# Substitutions in a nanobody designed against a RecD2 helicase domain

The starting design was a 126-residue nanobody (VHH) directed at an OB-fold domain-containing ATP-dependent RecD2 DNA helicase from Lactobacillaceae, possibly a single domain of that protein. All structures and binding effects described here were predicted by computation, and none was measured experimentally.

Target sequence: MTGVVKRVTFADGFFRILEVMVLTTDLPWSQPMITVTGPVGTVSEGQVYRFVGYLTTNRRYGAQMVARFSEAVAN

Starting nanobody: QVQLVESGGGLVQAGGSLRLSCAVSGRTSSRDAIGWFRQAPGKEREFVATIRANDGIELYADSVKGRFTISRDTAKNMVFLQMNSLKIEDTALYYCAVLAFYRVPGTSDTRPYLYWGQGTQVTVSS

Structure prediction before any mutation:
Amino acid sequence: MTGVVKRVTFADGFFRILEVMVLTTDLPWSQPMITVTGPVGTVSEGQVYRFVGYLTTNRRYGAQMVARFSEAVAN
Amino acid sequence: QVQLVESGGGLVQAGGSLRLSCAVSGRTSSRDAIGWFRQAPGKEREFVATIRANDGIELYADSVKGRFTISRDTAKNMVFLQMNSLKIEDTALYYCAVLAFYRVPGTSDTRPYLYWGQGTQVTVSS
């Protein structure tokens, strides 16, 4: 999934909770926004990242992406 | 090979409007996302707006939502940014960008890649 980090809502060590604008994805996700969680490290708001991981459904918080890692998009 | 040419920048008073254009040429795919970024002096280049390739939904940075409108003429391979109610903080070099994909050599993996134009300057005065 490739998207723009709109907001870093939580950061502790390498773990992040992010609000991400979805630019493109092969995941079964049609919404413009997705929550991304995982040990993705430092990311900057307004910047484009590739996230690799899977969709999960949290009983309390609903559907989100668990990312194994992120990388800045090459240019 | 993708080429992007921005135009329509200039000097405008706060509260005014400008319309930016981006001509896209070269090899593109219907999966490619096209949008706008901007860079103010001393700041990182930041996202402004895009049209999603898969469903045509328009996405905007919060700072421009309600004031800027992105549109596309697919037949002419052009993308536009209508900027209304301009503020001094909108002063920046505006870039058209294409999010495309390339195959990683020796694998079946594809990776995203950003192509940029040279930018068009927008200066908003008080």

Residues are numbered sequentially along each chain, without an antibody scheme. The nanobody engaged the target's strands and neighbouring loops through both its framework and its CDRs. Framework Phe37 and Phe47 covered a patch formed by target Val4, Met21, Gly46 and Val48, while Asp62 paired with target Lys6. In CDR2, Arg52 hydrogen-bonded to the target backbone at Val22, Ser30 and Gln31. CDR3 stretched from target Leu23 and Thr24, past Arg50 and Glu71, to the C-terminus.

Each variant was built on, and compared with, the best design so far, called the template. Substitutions always refer to the nanobody.

## 1. Leu99Met and Tyr113Ala

With Leu99Met and Tyr113Ala introduced, predicted affinity fell sharply. In CDR3, Leu99 had rested on target Thr2 and Leu23, while Tyr113 had covered target Ala74 and Asn75 and hydrogen-bonded to the latter's backbone. The variant could not be placed reliably on the target. Removing the ring was a plausible cost, but the two effects were inseparable.

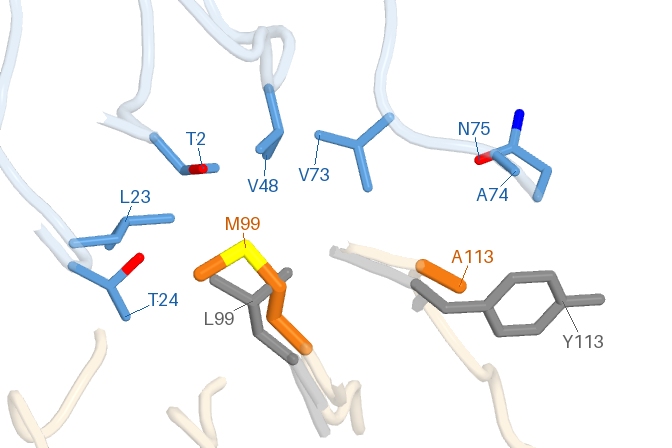
Leu99Met and Tyr113Ala near target Thr2, Leu23, Ala74 and Asn75, with old side chains in gray, new ones in orange and target residues in blue. Only one of the repeated predictions is pictured each time, with dashes for its possible hydrogen bonds; the discussion ignores those that don't recur across predictions.

## 2. Thr50Arg and Phe101Leu

Together, Thr50Arg and Phe101Leu severely compromised modelled affinity. Thr50 in CDR2 had touched target Leu23, and Phe101 in CDR3 had lain against target Thr24. No dependable binding mode emerged. A long, charged arginine may have fitted poorly beside the hydrophobic leucine, although this pair alone could not establish that.

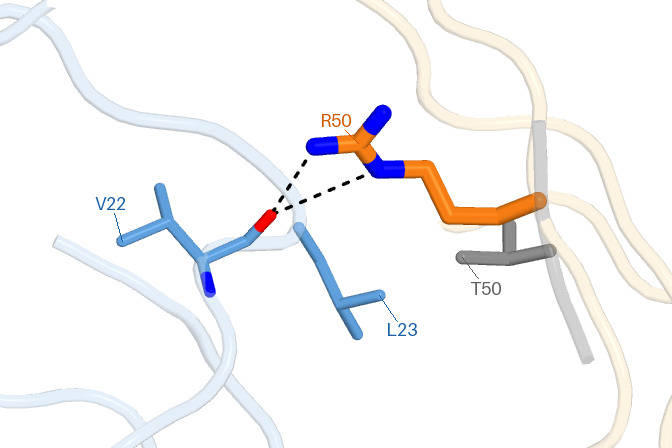
Thr50Arg beside target Val22 and Leu23.

## 3. Tyr113Ser

Recognition of the target was predicted to deteriorate if Tyr113Ser was made. Serine only grazed target Val73 and Ala74, replacing neither the ring's packing nor its hydrogen bond to target Asn75. Neighbouring Leu114 exchanged its backbone bond with target Ala74 for one with Asn75, and Arg111 lost its packing on target Arg50. Tyrosine therefore seemed to help seat this stretch of CDR3.

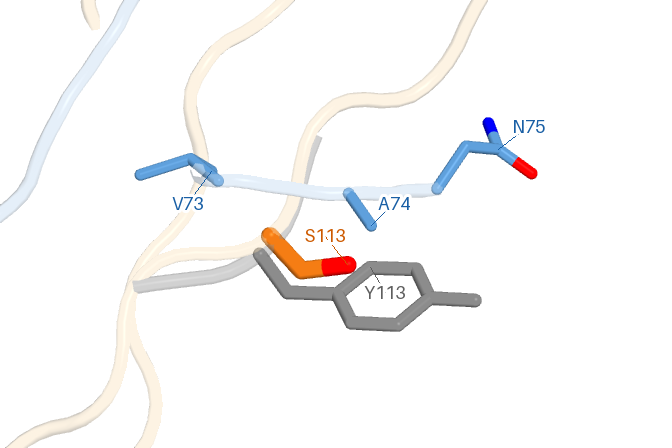
Tyr113Ser beside target Val73, Ala74 and Asn75.

## 4. Phe101Leu and Leu114Phe

In silico, the affinity of the Phe101Leu and Leu114Phe variant improved over the template. Leu101 extended its position's contact from target Thr24 to Thr25 and Asp26, perhaps because a branched side chain followed this loop better than a flat ring. Phe114, in CDR3, kept leucine's packing on target Val48 and Val73 but lost the backbone bond to Ala74.

Elsewhere, nanobody Ala33 and Ile57 reached target Leu23 and Pro32, respectively, while Phe47 and Tyr113 lost hydrogen bonds. This comparison could not apportion the gain. Both substitutions were carried forward into the new template.

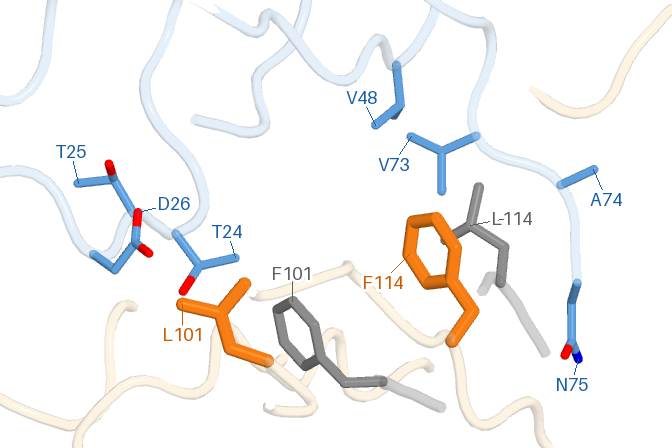
Phe101Leu and Leu114Phe with target Thr24, Thr25, Asp26, Val48 and Val73.

## 5. Phe114Ile

With Phe114Ile introduced, computed affinity fell. Isoleucine stayed against target Val73 and gained a backbone hydrogen bond to Asn75, but no longer reached Val48. The shorter, β-branched side chain apparently spanned the target's valines less well, and Phe114 was retained.

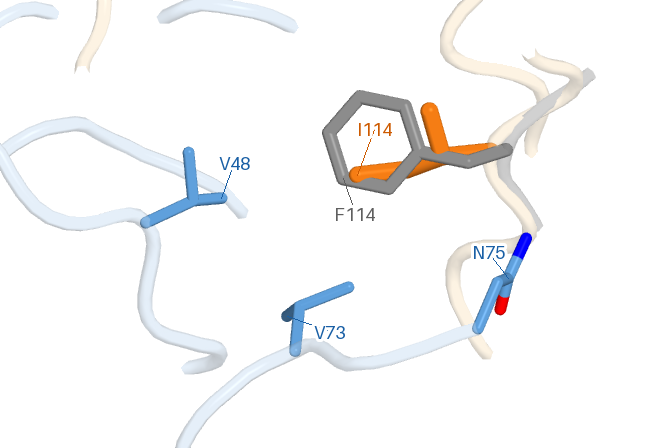
Phe114Ile near target Val48, Val73 and Asn75.

## 6. Leu99Phe and Leu101Tyr

The combination of Leu99Phe and Leu101Tyr greatly weakened predicted binding. The leucines had together covered target Leu23 through Asp26, and with rings at both positions the complex became uncertain. Crowding against the target loop was possible, but neither substitution could be blamed individually.

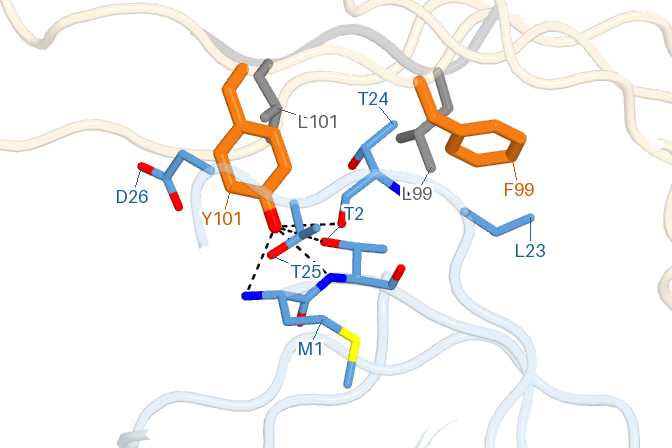
Leu99Phe and Leu101Tyr along target Leu23, Thr24, Thr25 and Asp26.

## 7. Leu59Val

Under Leu59Val, recognition was expected to continue essentially unaltered. The smaller CDR2 side chain preserved the contact with target Met21 and added target Pro32. Modest packing gains elsewhere came with lost hydrogen bonds from nanobody Arg45 and Arg52. Either aliphatic residue seemed adequate, and the template kept Leu59.

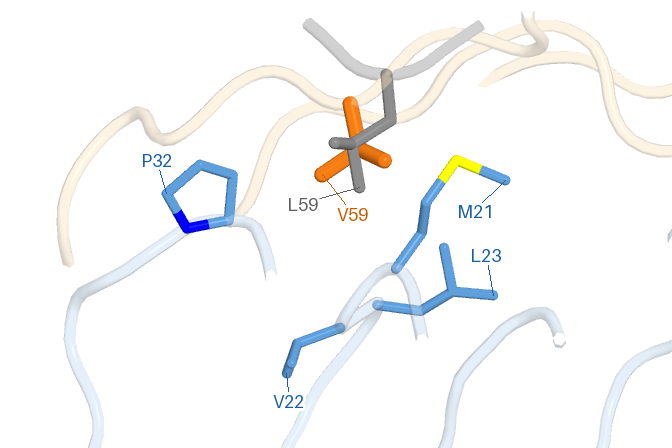
Leu59Val beside target Met21 and Pro32.

## 8. Leu99Tyr

The Leu99Tyr variant's modelled affinity surpassed that of the template. Tyrosine met the same target residues as leucine, Leu23 and Thr24, so its direct partners did not explain the gain. Around it, nanobody Phe47 took up contact with target Leu23 as Ala33 and Thr50 withdrew, and Phe114 and Trp116 settled on target Ala74. The larger ring may have reseated the nanobody more favorably. This variant became the template.

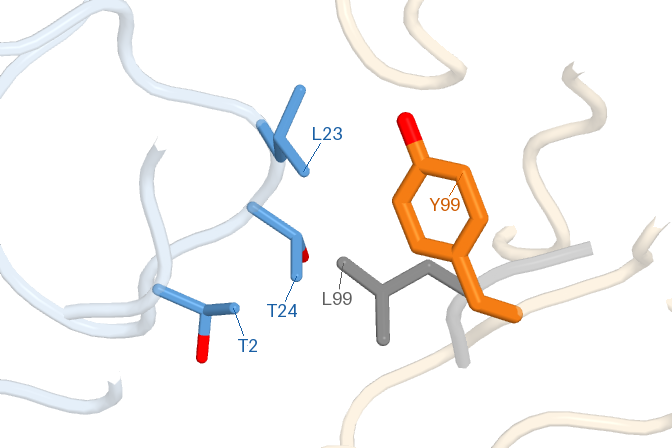
Leu99Tyr near target Thr2, Leu23 and Thr24.

## 9. Pro112Phe and Phe114Ile

With Pro112Phe and Phe114Ile in place, predicted affinity dropped steeply, and no credible complex was obtained. Pro112 in CDR3 had nestled among target Thr2, Arg50 and Val73, while Phe114 had come to rest on target Ala74. Replacing the compact, rigid proline may have disturbed the loop, but Phe114Ile had already been unfavorable alone in variant 5.

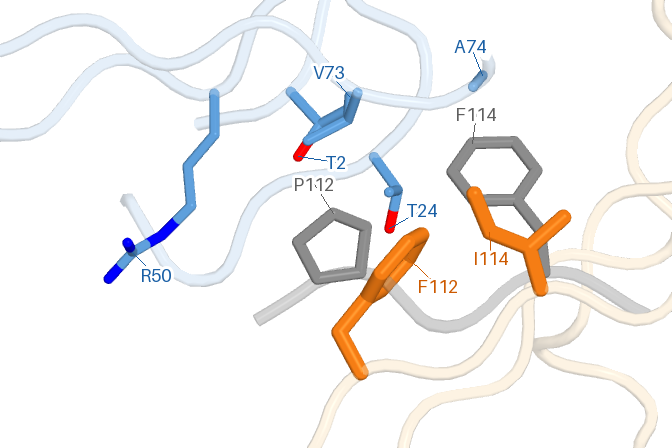
Pro112Phe and Phe114Ile, laid onto the template's pose, near target Thr2, Arg50, Val73 and Ala74.

## 10. Tyr99Leu and Leu101Phe

The paired reversions Tyr99Leu and Leu101Phe strongly compromised computed affinity. Leu99 shifted from target Leu23 and Thr24 to Thr2 and Leu23, and Phe101 touched only target Thr24, giving up Thr25 and Asp26. Nanobody Thr110 also lost its hydrogen bonds to target Asp26 and Arg50. Several original contacts returned, including the salt bridge from nanobody Arg31 to target Asp26, but evidently did not compensate.

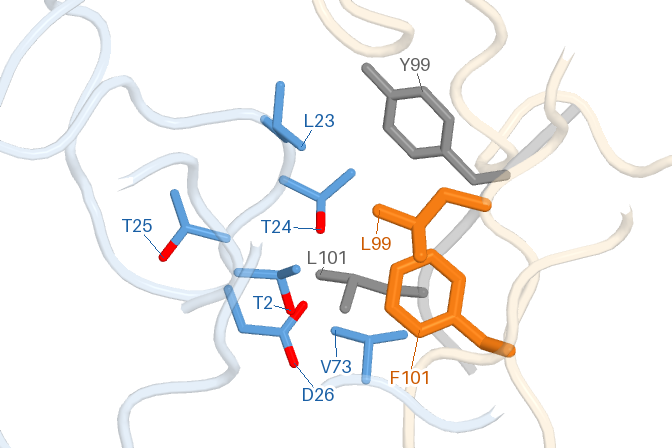
Tyr99Leu and Leu101Phe near target Thr2, Leu23, Thr24, Thr25 and Asp26.

## 11. Phe114Tyr

Recognition was predicted to deteriorate drastically on making Phe114Tyr. Phenylalanine had lain against target Ala74, and adding just a hydroxyl left the nanobody without a well-defined position. The largely nonpolar surroundings may have offered that group neither room nor a hydrogen-bonding partner.

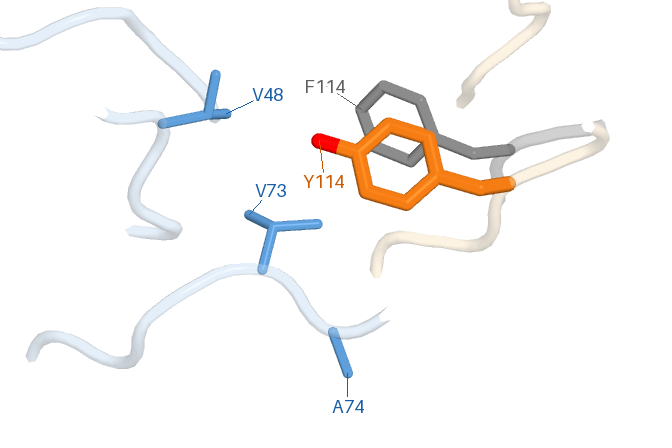
Phe114Tyr near target Val48, Val73 and Ala74.

## 12. Tyr99Leu and Asp109Tyr

In silico, the affinity of the Tyr99Leu and Asp109Tyr variant declined far below the template's. Leu99 contacted target Thr2, Leu23 and Thr24, but nanobody Phe114 and Trp116 left target Ala74, reversing gains from variant 8. In CDR3, Asp109 had merely brushed target Arg50, and tyrosine did little more with target Arg50 and Val52. Losing Tyr99 probably contributed, although removing a negative charge near the arginine might also have mattered.

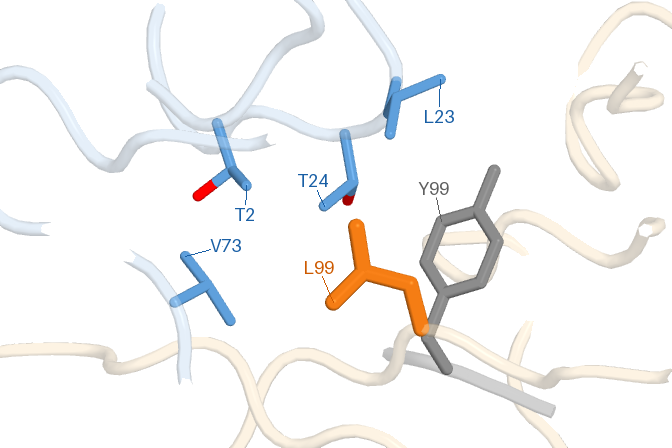
Tyr99Leu near target Thr2, Leu23 and Thr24.

## 13. Leu59Trp

With Leu59Trp introduced, modelled affinity fell sharply, and the binding geometry became unreliable. Leucine had packed against target Met21. Since valine had been tolerated there, the bulky indole probably exceeded the available space.

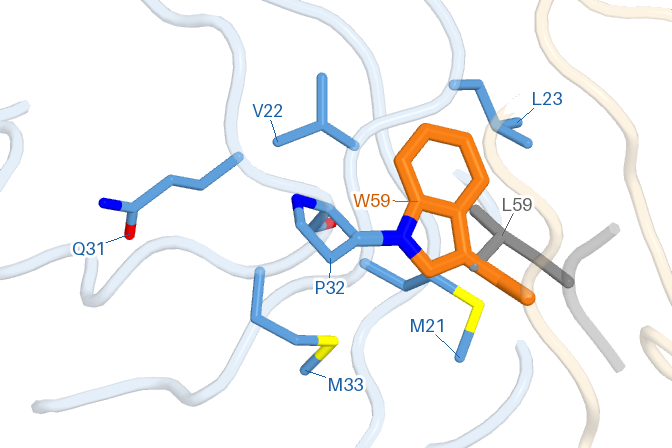
Leu59Trp near target Met21, Leu23 and Pro32.

## 14. Leu101Phe

On its own, Leu101Phe severely compromised predicted affinity. Leucine had lined target Thr24, Thr25 and Asp26, whereas phenylalanine yielded no convincing complex. This isolated a preference for leucine, at least alongside Tyr99, and suggested that rings at position 101 had also burdened variants 6 and 10.

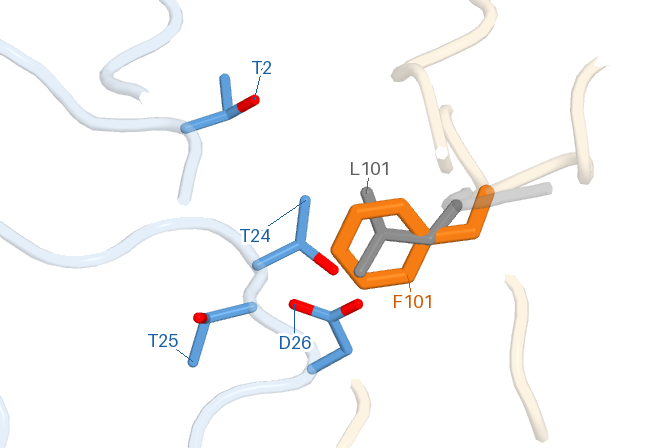
Leu101Phe beside target Thr24, Thr25 and Asp26.

## 15. Arg111Gln

Recognition was expected to suffer greatly if Arg111Gln was made. Arg111 in CDR3 had formed a salt bridge with target Glu71 and packed against target Arg50 despite their like charges. Neutral glutamine could not supply that ion pair, which may explain why the variant found no clear placement.

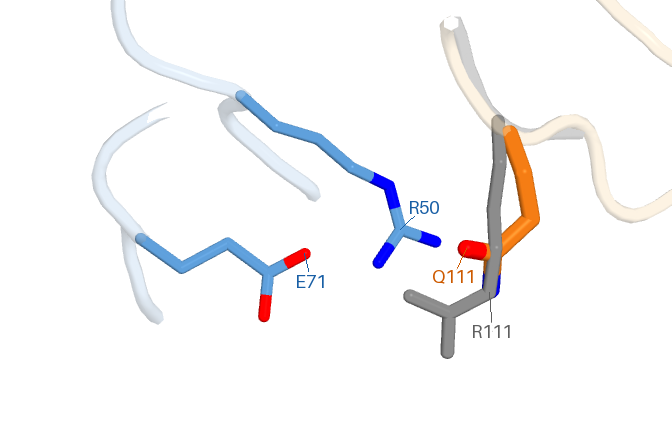
Arg111Gln beside target Arg50 and Glu71.

## 16. Asp109Lys and Arg111Ser

The computed affinity of the Asp109Lys and Arg111Ser variant was far lower than the template's, with no trustworthy binding mode. Serine lacked the reach and charge to pair with target Glu71, while lysine put a positive charge where aspartate had skirted target Arg50. Either could have hurt, and a lysine nearby did not rescue the loss of Arg111.

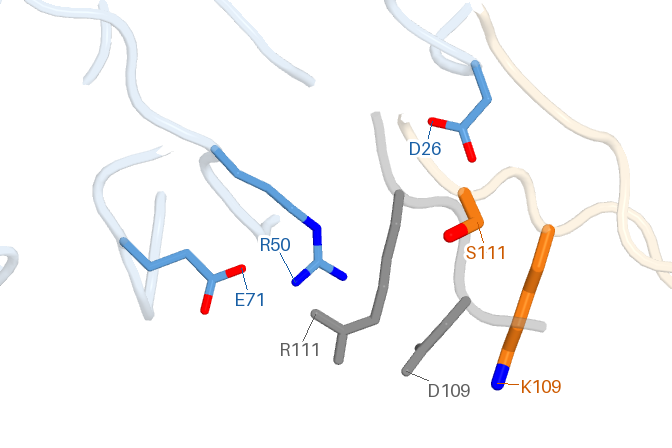
Asp109Lys and Arg111Ser near target Asp26, Arg50 and Glu71.

## 17. Arg111Glu

With Arg111Glu introduced, predicted affinity dropped heavily, and the complex was again poorly defined. Glutamate might in principle have attracted target Arg50, but it also replaced the partner of target Glu71 with a repelling charge. Together with glutamine and serine, it suggested that the salt bridge outweighed any strain between the arginines.

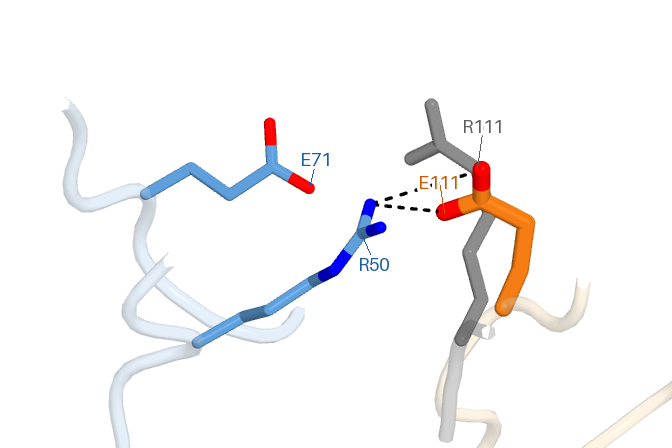
Arg111Glu beside target Arg50 and Glu71.

## 18. Thr50Lys

Thr50Lys greatly compromised modelled affinity, leaving the nanobody's placement unresolved. Threonine made only glancing contact with target Leu23 in the template, so lost packing was an unlikely cause. Like arginine in variant 2, lysine probably forced length and charge into a confined, hydrophobic site.

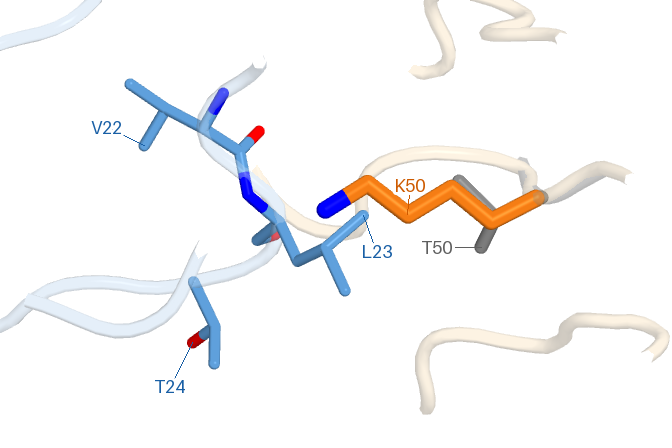
Thr50Lys, laid onto the template's pose, near target Val22, Leu23 and Thr24.

## 19. Tyr99Ser and Leu101Asn

Recognition was predicted to deteriorate severely with Tyr99Ser and Leu101Asn. Tyr99 and Leu101 had jointly covered target Leu23 through Asp26, and their polar replacements gave no reliable complex. The loss of nonpolar surface was the likely cause, though each position's share remained unknown.

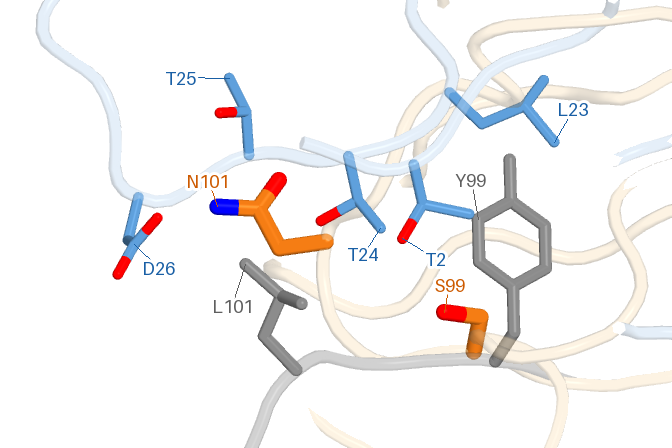
Tyr99Ser and Leu101Asn, laid onto the template's pose, along target Leu23, Thr24, Thr25 and Asp26.

## The best design and the target's preferences

Variant 8 was the best design overall, carrying Leu99Tyr, Phe101Leu and Leu114Phe. Its predicted binding was far better than that of the starting design, and its interface was modelled with confidence.

Final nanobody: QVQLVESGGGLVQAGGSLRLSCAVSGRTSSRDAIGWFRQAPGKEREFVATIRANDGIELYADSVKGRFTISRDTAKNMVFLQMNSLKIEDTALYYCAVYALYRVPGTSDTRPYFYWGQGTQVTVSS

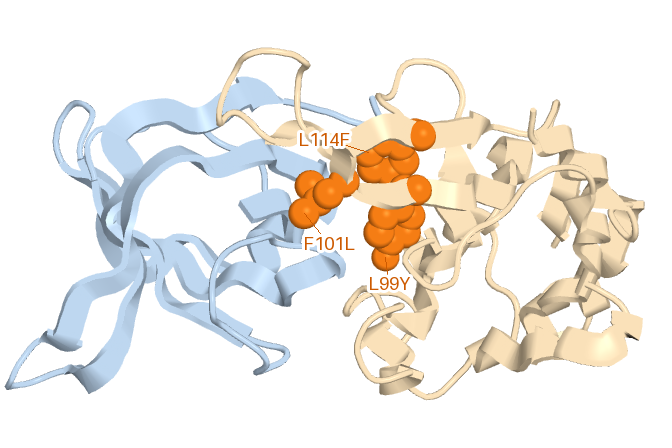
The whole final complex, with the target in pale blue, the nanobody in pale orange and side chains that differ from the start as orange spheres.

The predictions favored close-fitting CDR3 side chains along target Leu23 to Asp26: tyrosine at nanobody position 99 and leucine at 101. They favored arginine at 111 to pair with target Glu71, tyrosine over serine at 113, and phenylalanine over isoleucine or tyrosine at 114, near the target's C-terminus. Pro112 fitted among target Thr2, Arg50 and Val73, although it was never replaced alone. In CDR2, a small, uncharged residue suited position 50, and leucine or valine suited position 59 against target Met21.

Other nanobody contacts supported the final interface but went untested. These included packing by Phe37, Phe47 and Trp116, hydrogen bonds from Arg45, Arg52 and Thr110, and the salt bridge from Asp62 to target Lys6.

The predictions disfavored long, positively charged side chains at 50, tryptophan at 59, rings at 101, smaller polar residues at 99 and 101 together, and neutralizing or reversing the charge at 111.